Q: A phenylalanine on one helix of the target sits ringed by binder side chains. The target is the Pca operon transcriptional activator PcaQ from Caballeronia sordidicola, and the design is a 64-residue minibinder with two helices.

Target: MIGRIPEREQAVGFTFEPLYHESQLFVVKKNHPILNGETFSLHNITDYPFVITGFQESIRQDVERFLAAQGIPLFEPTVAINNPDLGRNLLSKSDAIWCTPLGVVEQDIVAGTLVELPIDTSYLRATIGMTTRADQPLEGLNLAFAETIRVITQNLADTF

Starting binder: MNVGMMTYDEKIDMLEYGYGELENKFNARAEAGLTSPEQLAADDALLQYVADMIDEVKAAKAAQ

This is the structural model for those sequences.
Amino acid sequence: MIGRIPEREQAVGFTFEPLYHESQLFVVKKNHPILNGETFSLHNITDYPFVITGFQESIRQDVERFLAAQGIPLFEPTVAINNPDLGRNLLSKSDAIWCTPLGVVEQDIVAGTLVELPIDTSYLRATIGMTTRADQPLEGLNLAFAETIRVITQNLADTF
Amino acid sequence: MNVGMMTYDEKIDMLEYGYGELENKFNARAEAGLTSPEQLAADDALLQYVADMIDEVKAAKAAQ
């Protein structure tokens, strides 16, 4: 299984191979109103629409728990997307704030069309890895696939 | 993720996403002038390696 570390040891009979940490960040469009203050306050994000990459409920719950721990328990409207181009479109046509993996928006940040907010998202990181049955080693196409994912994640983890 | 339980489409989607992430990273580094000729060749070989795996999974899907 590729995904988050299981929340409990209920994964008895399975092995977990960590691959990388999924870094998330909050981005806004260039010249977003939230950038005009002298001091950033996380509570100001509730003034704007919110977009999350990923339809999975676990992703939404993680973001909601993260915000609640920061004193922001209810936050509307919130839109979930899986298409990065839709996210870019929403941000370009609104004052939306987008919580997304770094890799989705890295080039936009380099180009300066999106700006990262100064939010400590260390509690929003997940260790992503593969889960397999301990008594059923991978073989054939599944082994080749897993090796390719290991190579990808190793090279994405190396800072350039 | 349980690799043995992933569909062919799920595998392809993950590989294509990974390919795009690698390509974005390699392009950004090259545009910044930070890529040696040796690294450029290694980057290209890695992208080809991932593309070959995508083709292999697609072929397996088509044979099903």

How are the variants judged?

A: Each is compared with the parent sequence, the best design so far. All structures and binding outcomes are computed, and none has experimental support. Mutations are always in the binder, and that phenylalanine is target Phe145.

Q: What comes of isoleucine in place of Lys11 and serine in place of Gly18, both in the first helix?

A: Predicted affinity falls sharply. Lys11 hydrogen-bonds to target Asn142 and lies against Phe145, while Gly18 grazes target Ile152. Isoleucine cannot make that bond, but the variant has no reliable docking, and neither mutation can be singled out.

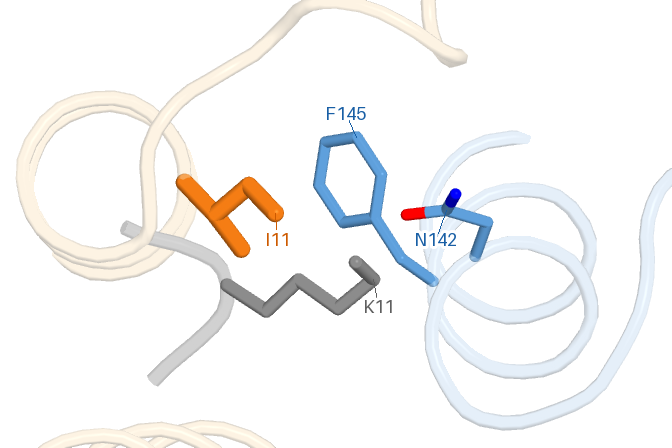
Isoleucine (orange) in place of Lys11 (gray), with target Asn142 and Phe145 in blue. In every panel, a dashed line is a polar contact in that particular model; the description keeps to bonds found in a majority of the models.

Q: And histidine in place of Leu15, aspartate in place of Asn27 and asparagine in place of Arg29?

A: Predicted binding is much weaker, with no trustworthy placement. Leu15 covers target Phe145 and Thr148, Asn27 skims target Gln107, and Arg29 meets target Phe160. Polar histidine may suit the greasy patch poorly, though its effect is not isolated.

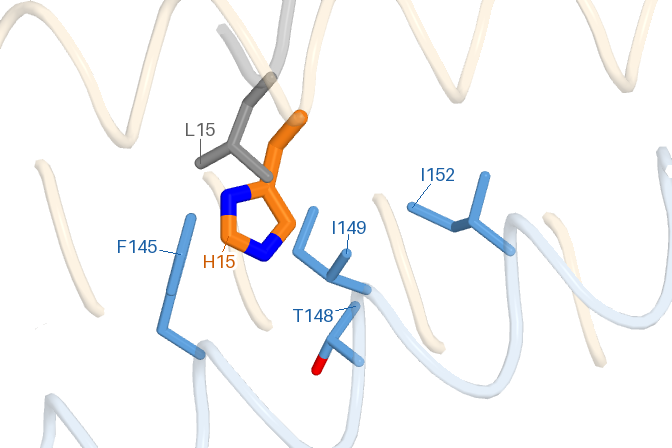
Histidine in place of Leu15, near target Phe145, Thr148, Ile149 and Ile152.

Q: What about phenylalanine in place of Met1, leucine in place of Gly18 and threonine in place of Asn24?

A: Predicted affinity holds about level, so the parent sequence stays. Phe1 adds packing against target Leu19, Gly129 and Met130, and Leu18 reaches target Ile152, while Thr24 has no steady partner. Lost contacts from binder Leu15 and Leu22 may offset the gains.

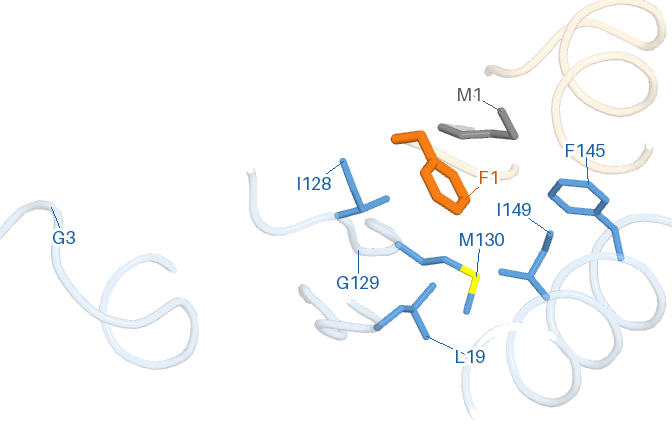
Phenylalanine in place of Met1, near target Leu19, Gly129 and Met130.

Q: How does arginine in place of Glu21 fare?

A: Predicted affinity rises, and this becomes the parent sequence. Glutamate rests on target Gly103 and Leu156, whereas arginine hydrogen-bonds to target Tyr20 and lies across Val104 and Leu156. Its longer side chain may seat the first helix better, since binder Met14 and Tyr17 also gain contact with target Phe55.

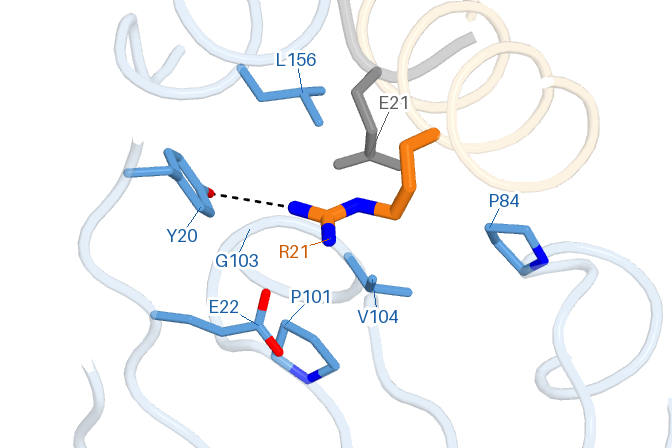
Arginine in place of Glu21, near target Tyr20, Val104 and Leu156.

Q: What of glutamate in place of Arg21, with serine in place of Thr35?

A: Predicted binding is weaker. Position 21 loses target Tyr20 and Val104, keeping only Leu156. Loop position 35 has no steady target contact either way, so the reversal is the likelier cause.

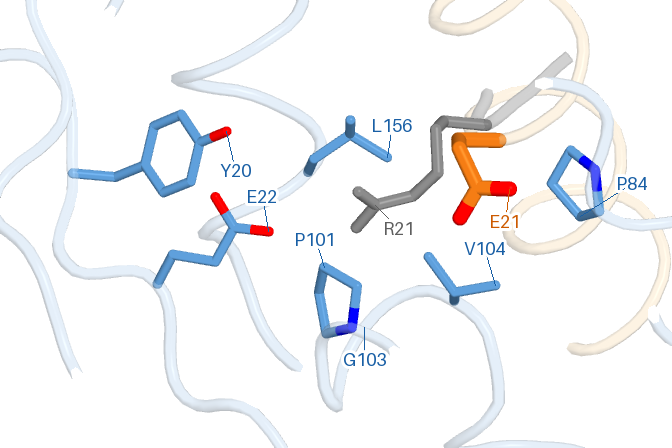
Glutamate in place of Arg21, near target Tyr20, Val104 and Leu156.

Q: And glutamine in place of Lys25, further along the first helix?

A: Predicted affinity falls. Lysine hydrogen-bonds to the target backbone at Asn155 and Asp158, and glutamine does so at Asn155 and Ala157. Binder Tyr17 also leaves target Gly54 and Asn82 for Gly103. These exchanges offer no clear explanation.

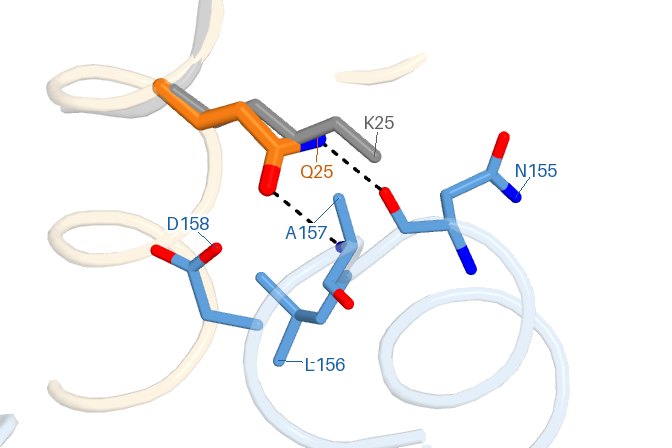
Glutamine in place of Lys25, near target Asn155 through Asp158, with the old binder overlaid on the new pose.

Q: What happens with isoleucine in place of both Asn2 and Arg21?

A: Predicted binding is essentially unchanged, and neither is kept. Ile2 rests on target Phe14, which asparagine only brushes. Ile21 gives up the bond to target Tyr20 but covers Gly103, Val104 and Leu156, suggesting that nonpolar packing can compensate.

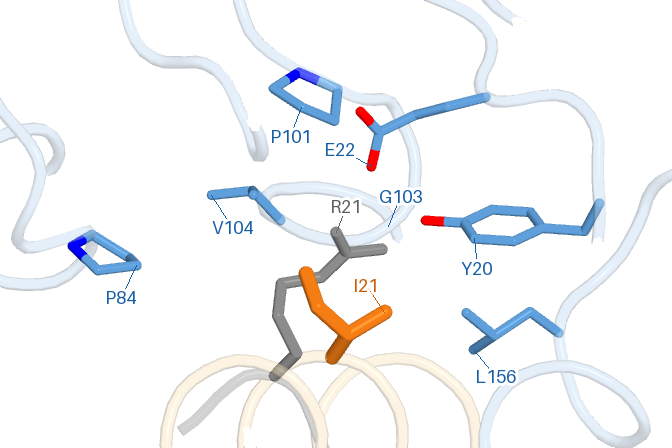
Isoleucine in place of Arg21, near target Tyr20, Gly103, Val104 and Leu156.

Q: How about leucine in place of both Met14 and Met53, with glutamine in place of Arg21?

A: This variant has weaker predicted binding. Leu14 trades target Phe55 and Phe145 for Ile149, and Gln21 retains only target Leu156. In the second helix, the shorter Leu53 loses target Leu141 and Phe145. Any of these losses could contribute.

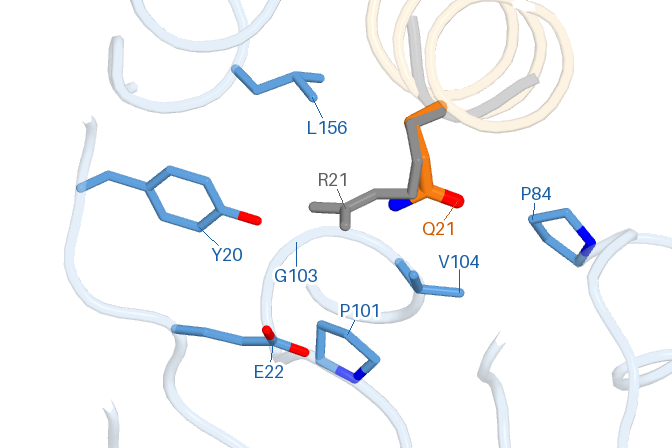
Glutamine in place of Arg21, near target Tyr20, Val104 and Leu156.

Q: And glutamine in place of Asn2, in the opening loop?

A: Predicted affinity falls. The longer amide turns a glancing contact with target Phe14 into packing, so the contacts do not explain the decline.

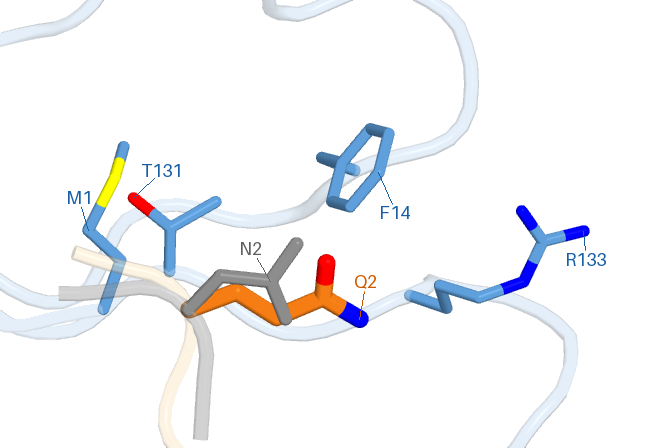
Glutamine in place of Asn2, near target Phe14 and Thr131.

Q: What does phenylalanine in place of Tyr17 do?

A: It weakens predicted binding. The ring still meets target Thr53, Gly54, Phe55 and Asn82, and adds Pro84 and Val104, but hydrogen bonds to the target backbone at Gly54 and Phe55 vanish. The hydroxyl probably helps anchor this pose. Binder Glu10 also approaches the like charge of target Glu57.

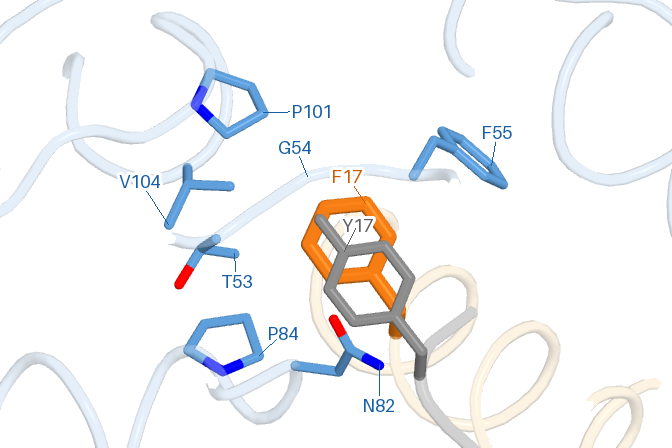
Phenylalanine in place of Tyr17, near target Gly54, Phe55 and Asn82.

Q: What about arginine in place of Leu15, aspartate in place of Gly18 and phenylalanine in place of Met53?

A: Predicted affinity falls steeply, and no dependable complex emerges. Charges arrive at positions facing target Phe145 and Ile152, and a rigid ring replaces the flexible methionine against target Ala144 and Thr148. Each could disturb this largely nonpolar face.

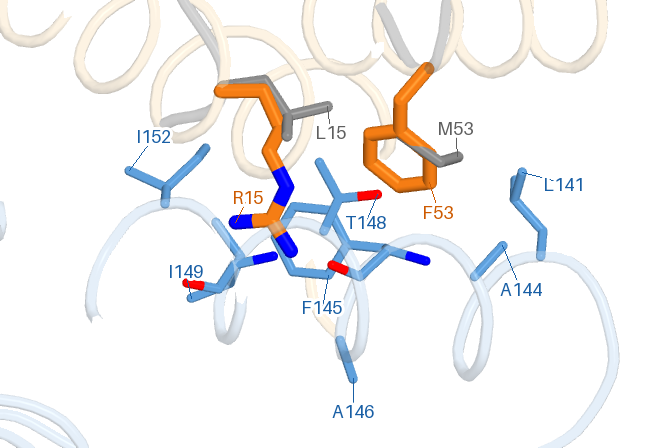
Phenylalanine in place of Met53 and arginine in place of Leu15, overlaid on the earlier pose near target Leu141, Phe145 and Thr148.

Q: And glutamine in place of Asn24?

A: Predicted affinity hardly moves, so Asn24 stays. Both amides hydrogen-bond to target Arg88 and the backbone of Val104, which may be why losing contact with target Pro84 matters little.

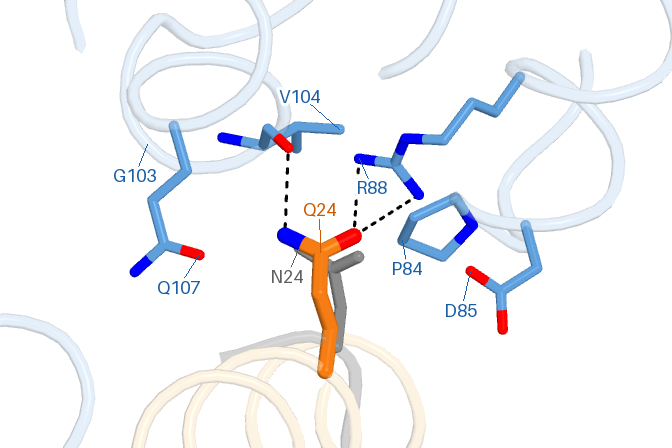
Glutamine in place of Asn24, near target Pro84, Arg88 and Val104.

Q: How about glutamine in place of Lys11, phenylalanine in place of Leu15 and tyrosine in place of Arg21?

A: Predicted binding is far weaker, and the binder's placement is uncertain. The original residues bond to target Asn142 and Tyr20 and cover Phe145. Lost bonds or crowding by the new rings are plausible causes, but they cannot be separated.

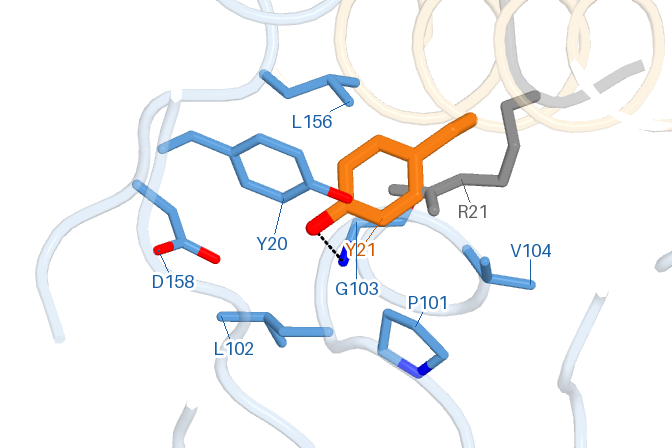
Tyrosine in place of Arg21, near target Tyr20, Val104 and Leu156.

Q: What follows from arginine in place of Tyr17 and methionine in place of Leu46?

A: Predicted affinity falls. Arg17 forms a salt bridge with target Glu22 and touches Gly103, but abandons tyrosine's contacts around target Phe55. Binder Arg21 loses its hydrogen bond too. Met46 keeps target Asn155 and adds Val151, so position 17 seems the likelier cause despite its new charge pair.

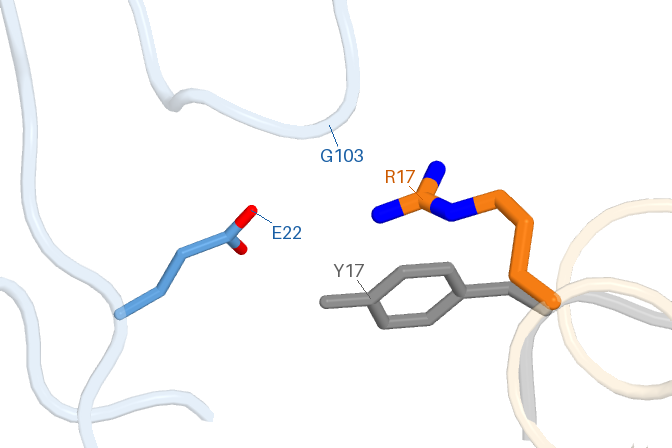
Arginine in place of Tyr17, near target Glu22 and Gly103, with the old binder overlaid on the new pose.

Q: And valine in place of Met1?

A: Predicted binding weakens. Backbone bonds to the target strand at Gly129 and Thr131 survive, but packing against target Ile2 and Ile149 goes, as does a backbone bond to the target's own Met1. Valine may be too short.

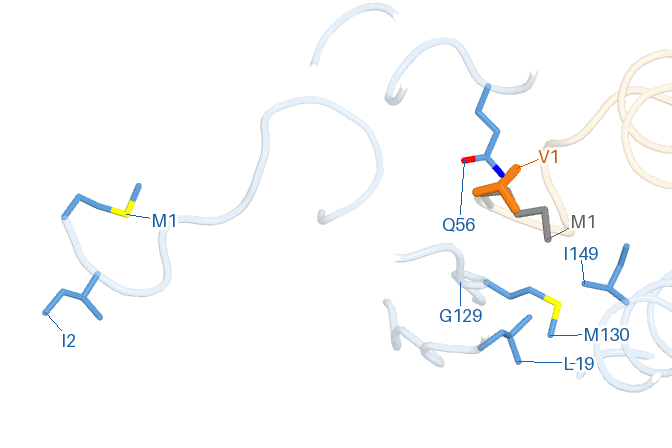
Valine in place of Met1, near target Ile2, Met130 and Ile149.

Q: What of isoleucine in place of Lys11, with lysine in place of Glu56?

A: There is a large fall in predicted affinity. Ile11 still touches target Phe145 but cannot bond to Asn142, and position 56, in the second helix, loses target Leu141. Every variant replacing Lys11 fares badly, which suggests its bond matters, although each carries other mutations.

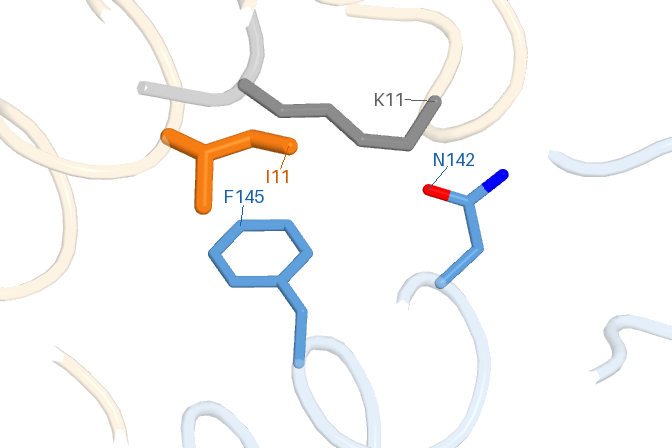
Isoleucine in place of Lys11, near target Asn142 and Phe145.

Q: How does methionine in place of Lys25 compare?

A: Predicted binding is about the same, and the parent sequence stands. Methionine exchanges hydrogen bonds to the target backbone for nonpolar contact with target Leu156, apparently an even trade.

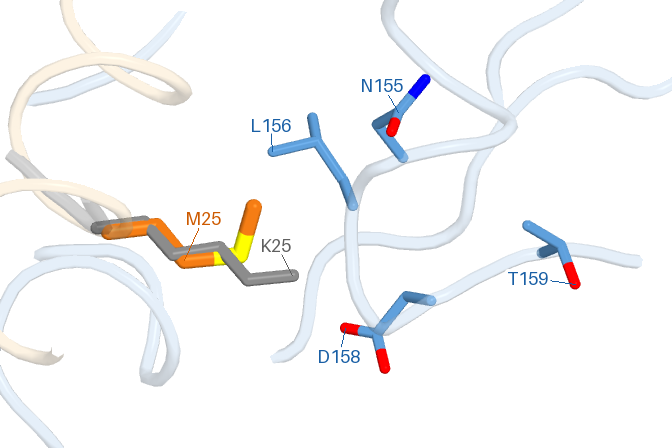
Methionine in place of Lys25, near target Asn155, Leu156 and Asp158.

Q: And glutamate in place of Gly4, with leucine in place of Met14?

A: Predicted binding is stronger, and both join the parent sequence. Gly4 only skims target Asn142, whereas Glu4 gives the loop a side chain to lay against target Leu138. Leu14 keeps target Phe55 and swaps Phe145 for Ile149. Either could supply the gain.

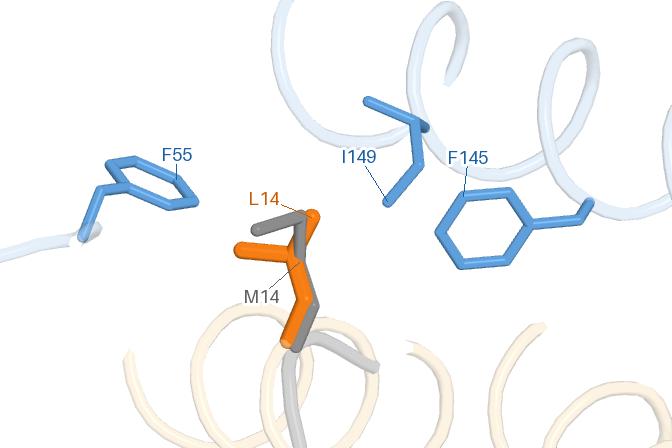
Leucine in place of Met14, near target Phe55, Phe145 and Ile149.

Q: What about tyrosine in place of Gly20, glutamine in place of Lys25 and arginine in place of Lys58?

A: Predicted affinity rises, and all three are kept. Where glycine scarcely reaches the target, binder Tyr20 covers target Pro84 and Val104 and hydrogen-bonds to Arg88 and the Val104 backbone. Gln25 bonds to the target backbone at Asn155 and Ala157, while Arg58 has no steady target partner. Tyrosine is the likeliest contributor, since Gln25 alone weakens predicted binding in an earlier parent sequence, but no variant isolates it.

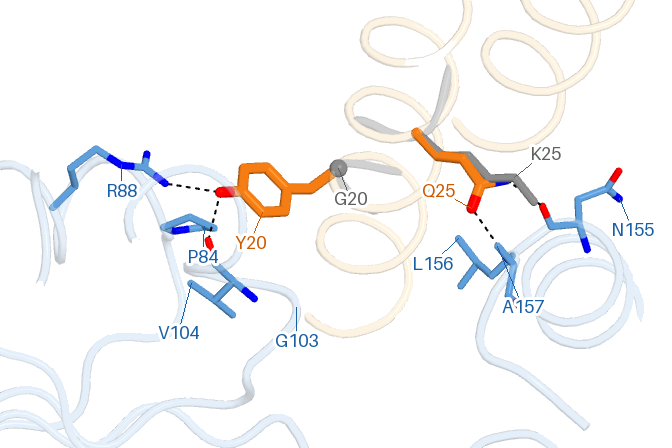
Glutamine in place of Lys25 and tyrosine in place of Gly20, near target Pro84, Arg88, Val104 and Asn155, with the old binder overlaid on the new pose.

Q: Which design is best overall?

A: That variant, whose interface is confidently modelled and whose predicted binding is far stronger than the starting binder's. It carries Glu4, Leu14, Tyr20, Arg21, Gln25 and Arg58.

Final binder: MNVEMMTYDEKIDLLEYGYYRLENQFNARAEAGLTSPEQLAADDALLQYVADMIDEVRAAKAAQ

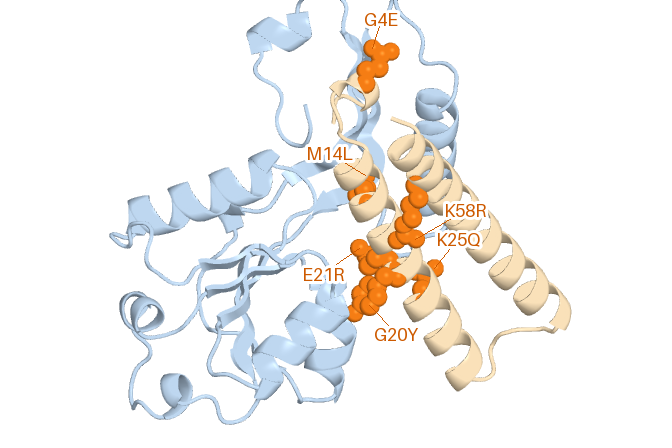
The whole final complex, with the target pale blue, the binder pale orange and side chains that differ from the start as orange spheres.

Q: What does this target want from a binder?

A: The predictions favor nonpolar cover along the target helix bearing Phe145, supplied by binder Val3, Leu14, Leu15, Leu22 and Met53. Beside it, they favor Lys11 bonding to target Asn142, and a large nonpolar residue at position 1, whose backbone pairs with the target strand.

Around target Val104, they favor tyrosines at binder positions 17 and 20, and arginine over glutamate at 21, where isoleucine also appears tolerated. The earlier hydrogen bonds from Tyr17 and Arg21 are absent from the final model, so packing may be their more lasting role. Position 24 accepts either amide, while the preference at 25 may depend on its neighbours.

They argue against shortening Met1 to valine or removing the hydroxyl of Tyr17. On evidence from combined mutations only, they also disfavor replacing Lys11 or Met53, putting polar residues at 15 or 18, and placing an aromatic ring at 15.